# Tuning a nanobody against a DUF4031 protein

Our target was a DUF4031 domain-containing protein from Burkholderiales.

Target sequence: MAVYVDNEQIMWRGKKWCHLVADSLDELHTFAVKLGLRRTWFQSEATYPHYDVTLHLRHRALALGALHGDRRTIIACAKSLKVQLSMQKPRTNVQLTLSF

Starting nanobody, numbered sequentially rather than by an antibody scheme: EVQLVESGGGLVQPGGSLRLSCAASGFTISDYFMSWVRQAPGKGLEWVATIFGEEDDTYYVDSVKGRFTISRDNAKKSLYLQMNSLRAEDTAVYYCARDRGDIDYADSTESIDHRGQGTLVTVSS

Modelled complex:
């Protein structure tokens, strides 16, 4: 179980950005809080769900234990996150409602 | 119920200044990337400036750098655009916009999920 950051350095609105992903949503969001990222910055609707981090935040992510992720790793993690997102419709089990 | 209401537009002479305001409600502006975009007569939307919710990270399209300043006041739930040294080519309807910040759509306006009705800025003699 790990958090990964790439080194793509995509130019957007005057800064260079990289992608942050993880093996699970809980792990990703917990790590994002440590970086000071806001949950509203999570790109849940993207083809490959992720957070975007500046080069400065990338450096901090690595210092906090994130691993460098190559393109294959980033895409594989993001696809897994997309599956996990589709499974986040909670079923309420507080009351047993069976169709007998 | 996200609402964004721009104000402060008007007619100004070249070289003049104007300050645009945007009142935000239904969300916390410091939690989002906030942008100004504009539409000149007969043109498409153009991104102008963005402010990130942290440490005053701000960015501008090249044509306004050094003349325009984006800022926010979280206590007043407001976003601002200070426009100095105005030129005729700055004539446009200016929109306050909430921005999802998805970098994979390279410098387009596709990351914007809400905008106001706009305020007209006319730079003319």
């Amino acid at each position: 179980m790990a958090v990964y950051v790439d080194n793509e350095q995509i130019m957007w609105r005057g800064k260079k950005w990289c992608h942050l992903v993880a093996d699970s949503l809980d792990e990703l969001h917990t790590f994002a809080v440590k970086l000071g990222l806001r949950r509203t910055w999570f790109q849940s609707e993207a083809t490959y769900p992720h957070y975007d981090v500046t080069l400065h935040l990338r450096h901090r992510a690595l210092a906090l234990g994130a691993l460098h992720g190559d393109r294959r790793t980033i895409i594989a993690c993001a696809k897994s996150l997309k599956v996990q997102l589709s499974m986040q419709k909670p079923r309420t089990n507080v009351q047993l409602t069976l169709s007998f | 119920e996200v609402q964004l209401v721009e104000s402060g537009g008007g007619l100004v002479q070249p070289g003049g200044s104007l300050r645009l305001s945007c009142a935000a409600s239904g969300f916390t502006i410091s939690d989002y990337f906030m942008s100004w975009v504009r539409q000149a007569p007969g043109k498409g939307l153009e991104w102008v400036a963005t402010i990130f919710g942290e440490e005053d990270d701000t960015y501008y399209v090249d044509s306004v750098k050094g003349r325009f300043t984006i800022s926010r006041d979280n206590a007043k739930k407001s976003l601002y655009l200070q426009m100095n040294s105005l030129r005729a080519e700055d004539t446009a309807v200016y929109y306050c916009a909430r921005d999802r910040g998805d970098i994979d759509y390279a410098d387009s306006t596709e990351s914007i999920d809400h905008r106001g009705q706009g305020t007209l800025v006319t730079v003319s003699s």

Every structure and binding effect here was computed, and would need confirming by experiment.

## 1. I103F

We began in the nanobody's CDR3 loop with I103F. Ile103 nestled among the target's Ile10, Trp12, Trp17 and Asp52.

The mutation was predicted to weaken binding, so the starting design remained our parent sequence, the best so far. The variant could not be placed reliably on the target. Phenylalanine is hydrophobic too, but its broad, rigid ring may have fitted poorly beside the tryptophans.

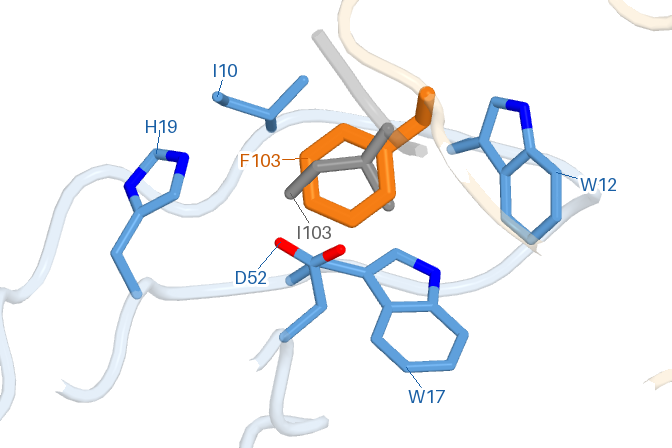
I103F, with the old side chain in gray, the new one in orange, and target Ile10, Trp12, Trp17, His19 and Asp52 in blue. In every panel, a dashed line is a polar contact in that particular model; some don't hold up in repeat predictions, and the text doesn't count them.

## 2. D102V and D104R

Next came two CDR3 mutations together, D102V and D104R. Asp102 leaned on target Gln43, close to the like charge of target Asp52, while Asp104 hydrogen-bonded to target His19.

The modelled interface improved, and both mutations entered the parent sequence. Val102 only grazed the target's Trp12 and Gln43, and Arg104 its Met11 and Trp12, while binder Ser35 gained a hydrogen bond to target Arg13. Relief of charge repulsion is a plausible reason, but we cannot credit either mutation alone.

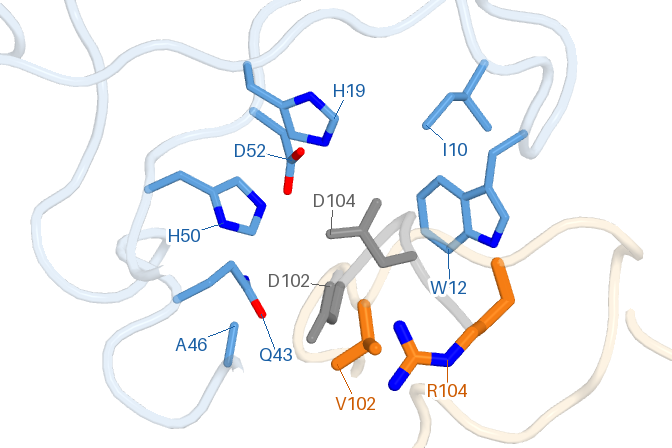
D102V and D104R, with target residues including Trp12, His19, Gln43 and Asp52.

## 3. S111Q

Further along CDR3, S111Q lengthened a small polar side chain. Ser111 had formed a hydrogen bond with target Arg13.

This was predicted to be highly deleterious, and serine stayed. No dependable binding arrangement emerged. Glutamine can also form hydrogen bonds, but its extra reach may have spoiled the geometry.

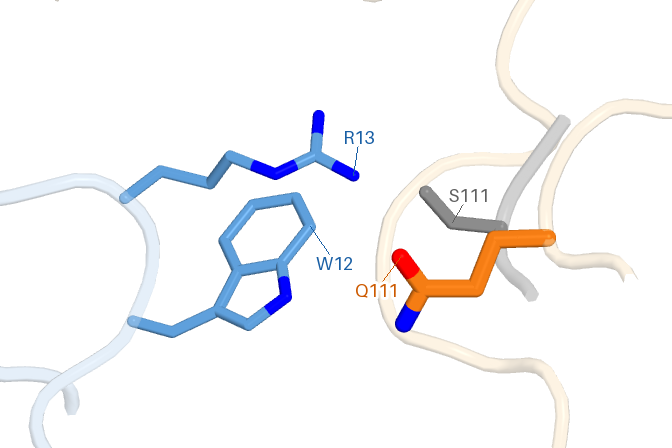
S111Q laid onto the parent's pose, beside target Trp12 and Arg13.

## 4. S30T

Over in CDR1, S30T added a methyl group to a serine that just brushed target Arg38.

The result was a far poorer predicted binder, and it was dropped. Its position on the target was uncertain. So faint an original contact does not explain the loss, although threonine's branching might have disturbed the loop.

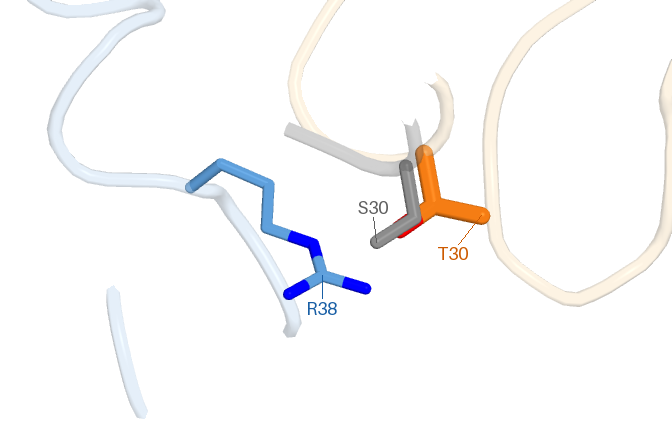
S30T near target Arg38.

## 5. S111D

Back in CDR3, S111D put a negative charge in place of the serine that hydrogen-bonded to the positively charged target Arg13.

Binding was predicted to weaken sharply, leaving the parent sequence unchanged. You might have expected a salt bridge, but there was no trustworthy complex to inspect. With glutamine also failing, this position seemed to need serine's small size more than an opposite charge.

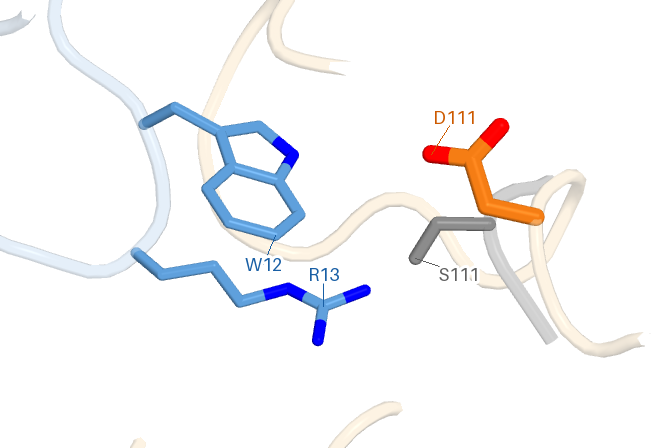
S111D superimposed on the parent's pose, with target Trp12 and Arg13.

## 6. F52D and G101N

This step paired F52D in CDR2 with G101N in CDR3. The binder's Phe52 rested against target Lys15 and Trp17, and its Gly101 skimmed target Trp12, Gln43 and Asp52.

Together they were predicted to be severely damaging, and neither was kept. The nanobody found no convincing orientation. Losing an aromatic surface could have been responsible, as could crowding the space beside a glycine.

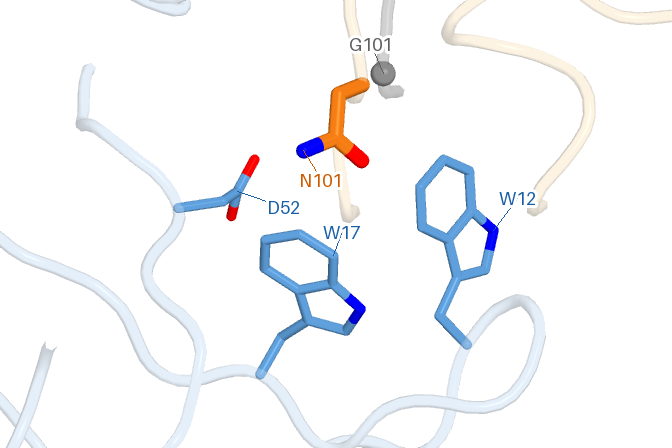
G101N, one of the pair, with target Trp12, Trp17 and Asp52.

## 7. Y105R

Then came Y105R in CDR3, where Tyr105 made only glancing contact with target Met11.

The mutation was predicted to strengthen binding and joined the parent sequence. Arg105 formed a salt bridge with target Glu8 and lay against target Ile10. Arginine probably suited this spot because it offered both a charged tip for the acid and a hydrocarbon stem for the isoleucine.

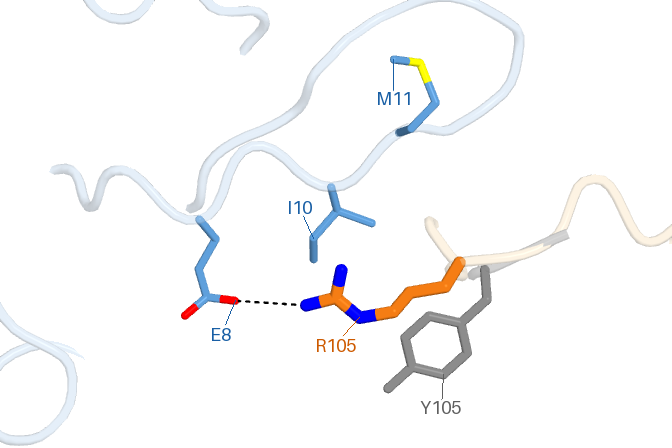
Y105R with target Glu8, Ile10 and Met11.

## 8. V102I

V102I enlarged the CDR3 valine from step 2 by one carbon. Val102 was in light contact with target Trp12 and Gln43.

The modelled interface deteriorated badly, so valine remained. Ile102 did settle against target Trp12 and Asp52, but its neighbour Ile103 lost its hold on target Ile10, Trp12 and Trp17. Apparently the new contacts came at the expense of more valuable ones next door.

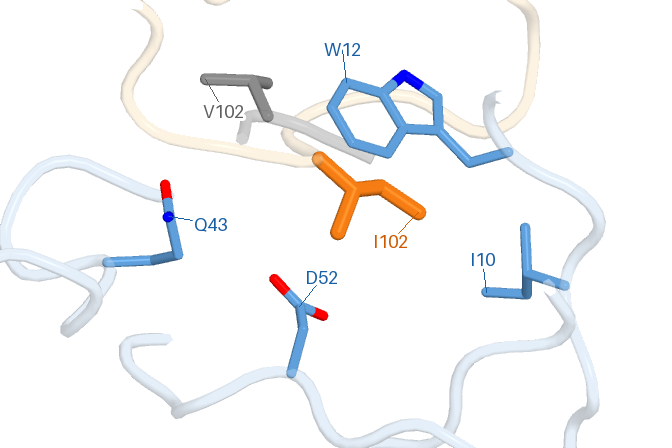
V102I among target Ile10, Trp12, Gln43 and Asp52.

## 9. Y32F

In CDR1, Y32F removed the hydroxyl from a tyrosine that sat against target Thr40.

This was predicted to be beneficial, and it was carried forward. Phe32 preserved the contact, binder Asp31 now also pressed against Thr40, and binder Ser30 gained a backbone hydrogen bond to target Arg38. Binder Phe52, meanwhile, lost a contact with target Arg13. Shedding the hydroxyl may have let CDR1 seat more snugly.

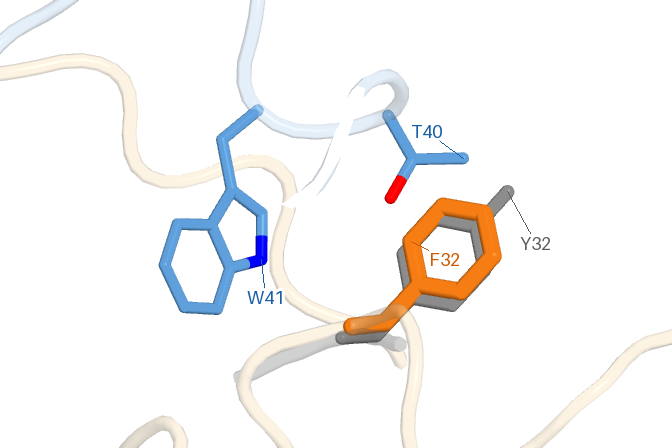
Y32F beside target Thr40 and Trp41.

## 10. S30G

Staying in CDR1, S30G removed the side chain of Ser30, which now hydrogen-bonded through its backbone to target Arg38.

The variant was a poorer predicted binder and was set aside. Gly30 retained only a faint contact with Arg38. Glycine has the same backbone groups, so its flexibility may have cost the bond. Recalling threonine in step 4, we might infer that serine best supported this loop's shape.

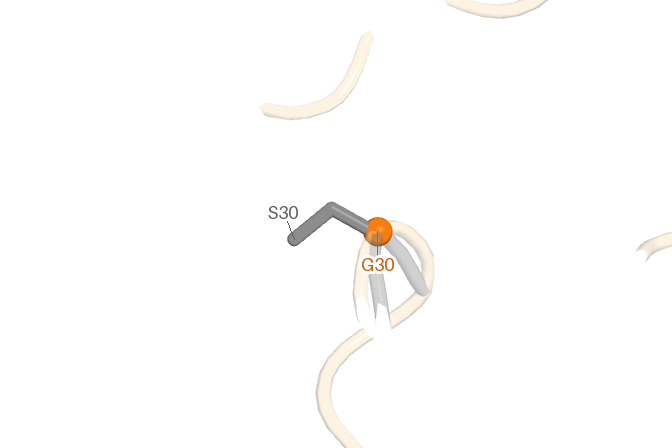
S30G, with no target residue close enough to be drawn.

## 11. I103Y

I103Y put a ring with a polar tip into CDR3, where Ile103 still lay among target Ile10, Trp12, Trp17 and Asp52.

The mutation was predicted to be deleterious, and isoleucine stayed. Tyr103 merely grazed Trp12. Binder Asp99 and Val102 picked up contacts with that tryptophan, and Val102 with Trp17 too, evidently without making up the loss. Both aromatic replacements had now fallen short, suggesting a site shaped for a smaller aliphatic group.

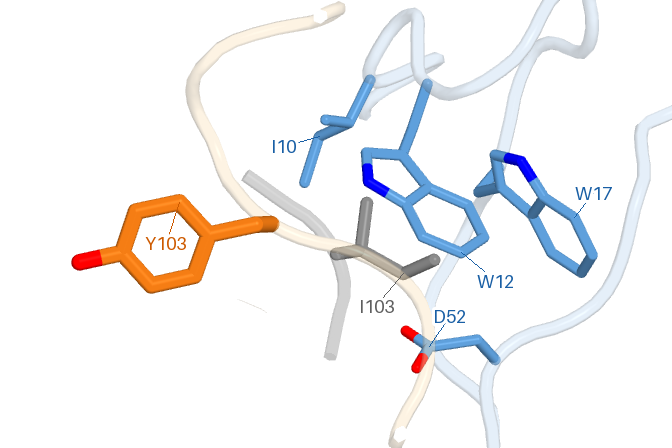
I103Y with target Ile10, Trp12, Trp17 and Asp52.

## 12. Y59H

Y59H exchanged one ring for another in CDR2. Tyr59 lay along target Arg13 and Gly14.

The change was predicted to be about neutral, and the parent sequence kept its tyrosine. His59 touched the same target residues, so a flat ring may have been enough here, even a smaller and more polar one.

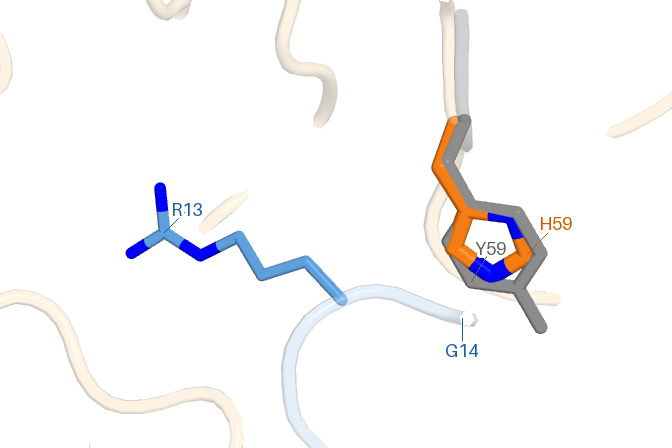
Y59H alongside target Arg13 and Gly14.

## 13. D107I

With D107I, an acidic CDR3 residue became hydrophobic. Asp107 had leaned on target Arg13 and hydrogen-bonded to its backbone.

Here the modelled interface deteriorated greatly, and the mutation was discarded. Ile107 made no consistent target contact. The backbone hydrogen bonds from binder Ser108 to target Arg13 and from binder Ser30 to target Arg38 also disappeared. Isoleucine's side chain cannot hydrogen-bond, and losing that anchor probably unsettled the wider interface.

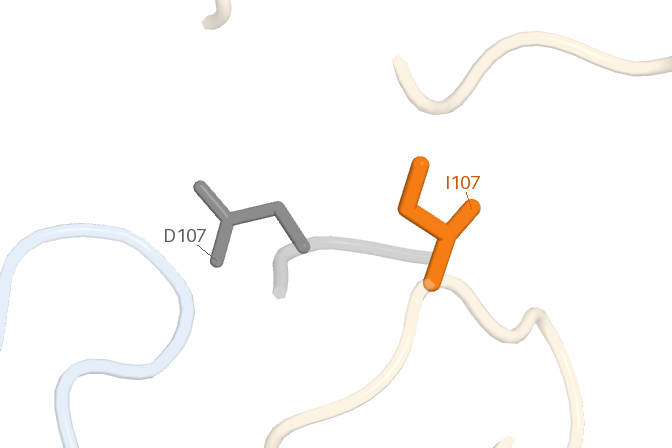
D107I, with the old binder laid onto the new pose and no target residue near enough to draw.

## 14. F52E

We returned to CDR2 with F52E, this time a lone mutation. The binder's Phe52 rested on target Lys15 and Trp17.

It was predicted to weaken binding drastically and was not adopted. No reliable docking remained. Glutamate could in principle pair with lysine, but it offers a tryptophan little hydrophobic surface. The ring seemed to matter more, which would also fit the aspartate in step 6.

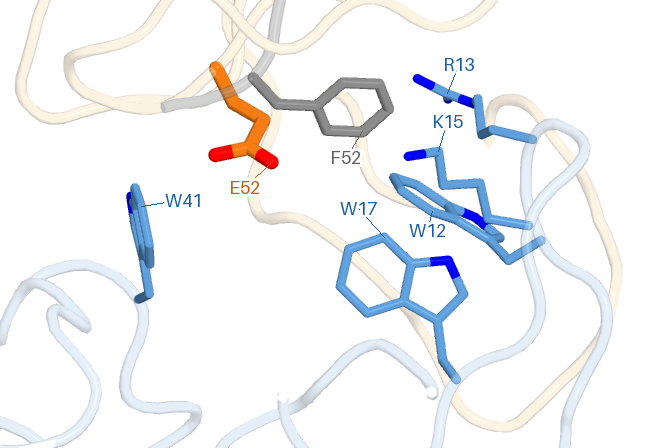
F52E with target Trp12, Arg13, Lys15, Trp17 and Trp41.

## 15. D57I

Also in CDR2, D57I replaced an aspartate that formed a salt bridge with target Lys15.

This gave a much poorer predicted binder, so Asp57 was retained. The complex was too uncertain for us to read its contacts. The simplest inference is that the lysine needed a charged partner, which isoleucine could not supply.

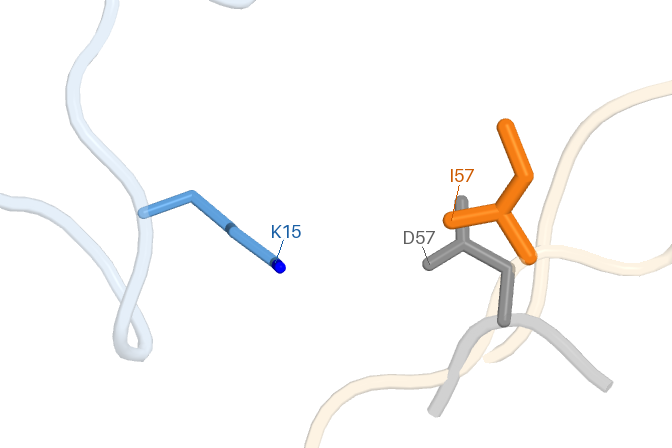
D57I near target Lys15.

## 16. S108W

S108W brought a large aromatic side chain into CDR3, at a serine whose backbone hydrogen-bonded to target Arg13.

The mutation was predicted to be very damaging and went no further. Trp108 only brushed Arg13, binder Ser111 lost its hydrogen bond to that arginine, and binder Ser30 lost its backbone bond to target Arg38. The added bulk probably pushed the loop out of position.

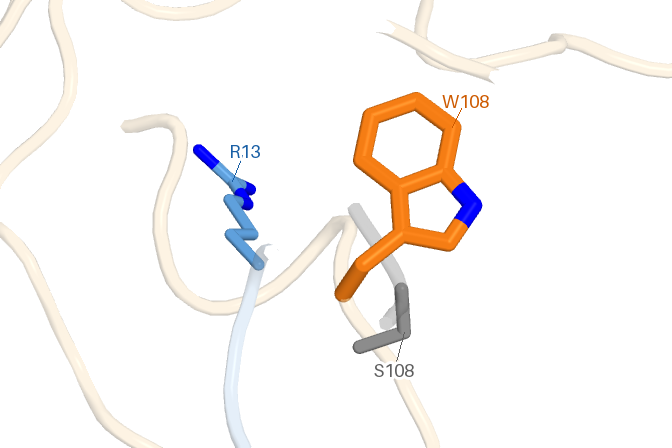
S108W beside target Arg13.

## 17. R100H

Near the start of CDR3, R100H changed an arginine that made a backbone hydrogen bond to target Gln43.

Binding was predicted to weaken greatly, and the parent sequence stood. The variant had no well-defined placement. A backbone contact alone does not explain this, though the arginine side chain may have helped shape the loop.

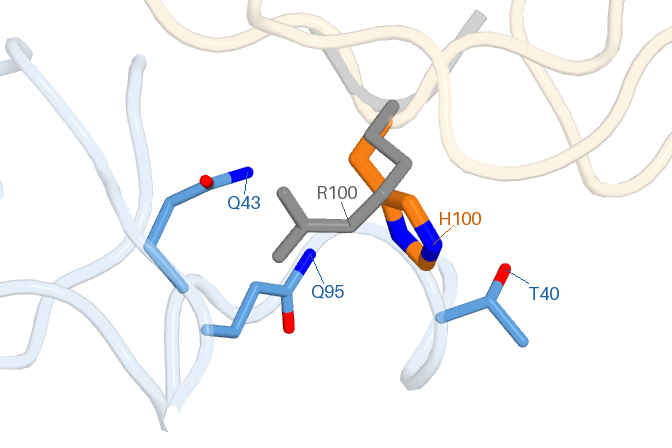
R100H with target Thr40, Gln43 and Gln95.

## 18. F32N

F32N put a small amide into CDR1, replacing the phenylalanine that had rested against target Thr40 since step 9.

It was predicted to be strongly deleterious, so phenylalanine remained. No credible binding mode was found. Since tyrosine and phenylalanine had both supported the contact, a ring's broad surface was probably what this position needed.

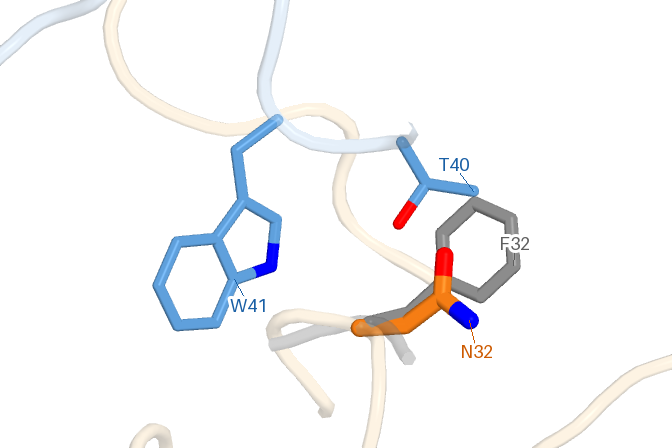
F32N overlaid on the parent's pose, with target Thr40 and Trp41.

## 19. F33Y and T109Y

This step introduced two tyrosines, F33Y in CDR1 and T109Y in CDR3. Phe33 was tucked against target Trp12, Trp17 and Trp41, whereas Thr109 scarcely reached target Arg13.

The pair made a far poorer predicted binder, and both were dropped. The variant could not be positioned with any certainty. A hydroxyl among the tryptophans might have been costly, or extra bulk near the arginine, but we cannot separate the two.

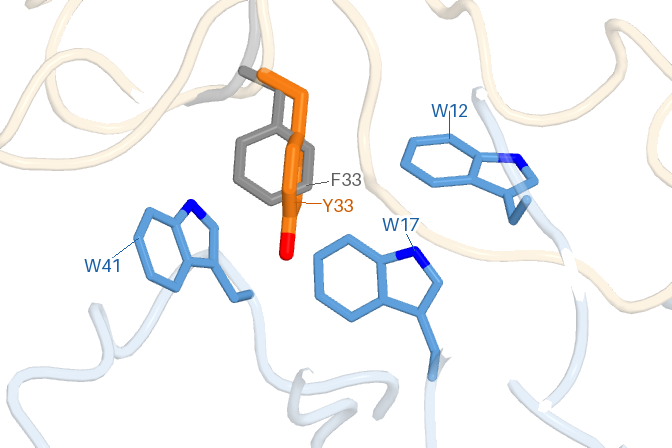
F33Y, one of the pair, with target Trp12, Trp17 and Trp41.

## What this target wanted from a binder

The best design was therefore the parent sequence from step 9, carrying Y32F, D102V, D104R and Y105R. It was a far better predicted binder than the starting nanobody, with a confidently modelled interface.

Final sequence: EVQLVESGGGLVQPGGSLRLSCAASGFTISDFFMSWVRQAPGKGLEWVATIFGEEDDTYYVDSVKGRFTISRDNAKKSLYLQMNSLRAEDTAVYYCARDRGVIRRADSTESIDHRGQGTLVTVSS

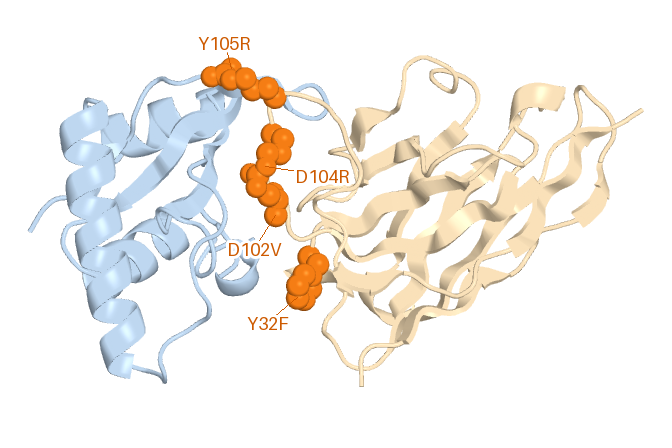
The final complex, with the target in pale blue, the binder in pale orange and the side chains changed from the start as orange spheres.

So what should we take away? First, the predictions favored closely fitted hydrophobic groups on the target's tryptophans. The binder's Phe33 met Trp12, Trp17 and Trp41, its Phe52 met Trp17, and its Ile103 met Trp12 and Trp17 along with target Ile10. Size appeared to matter, since isoleucine did better than either ring at binder position 103, and valine better than isoleucine at 102.

Second, they favored keeping the cradle around target Arg13. The binder supplied a salt bridge from Asp99, hydrogen bonds from Ser35, Thr50, Asp107, Ser108 and Ser111, and rings from framework Trp47 and from Tyr59, where histidine was tolerated. Several of these residues were never varied, so their roles rested on modelled contacts alone.

Third, the favored design matched the surrounding charges, with binder Asp31, Asp57 and Arg105 facing target Arg38, Lys15 and Glu8, respectively. It also set Phe32 against target Thr40, and kept Ser30 and Arg100 for their backbone bonds to target Arg38 and Gln43.

The predictions argued against an acid at binder position 52, removing the ring at 32, trading the aspartates at 57 or 107 for a hydrophobic group, and enlarging the serines at 30, 108 or 111. Above all, they favored a snug hydrophobic fit on the tryptophans and small polar residues where CDR3 met target Arg13.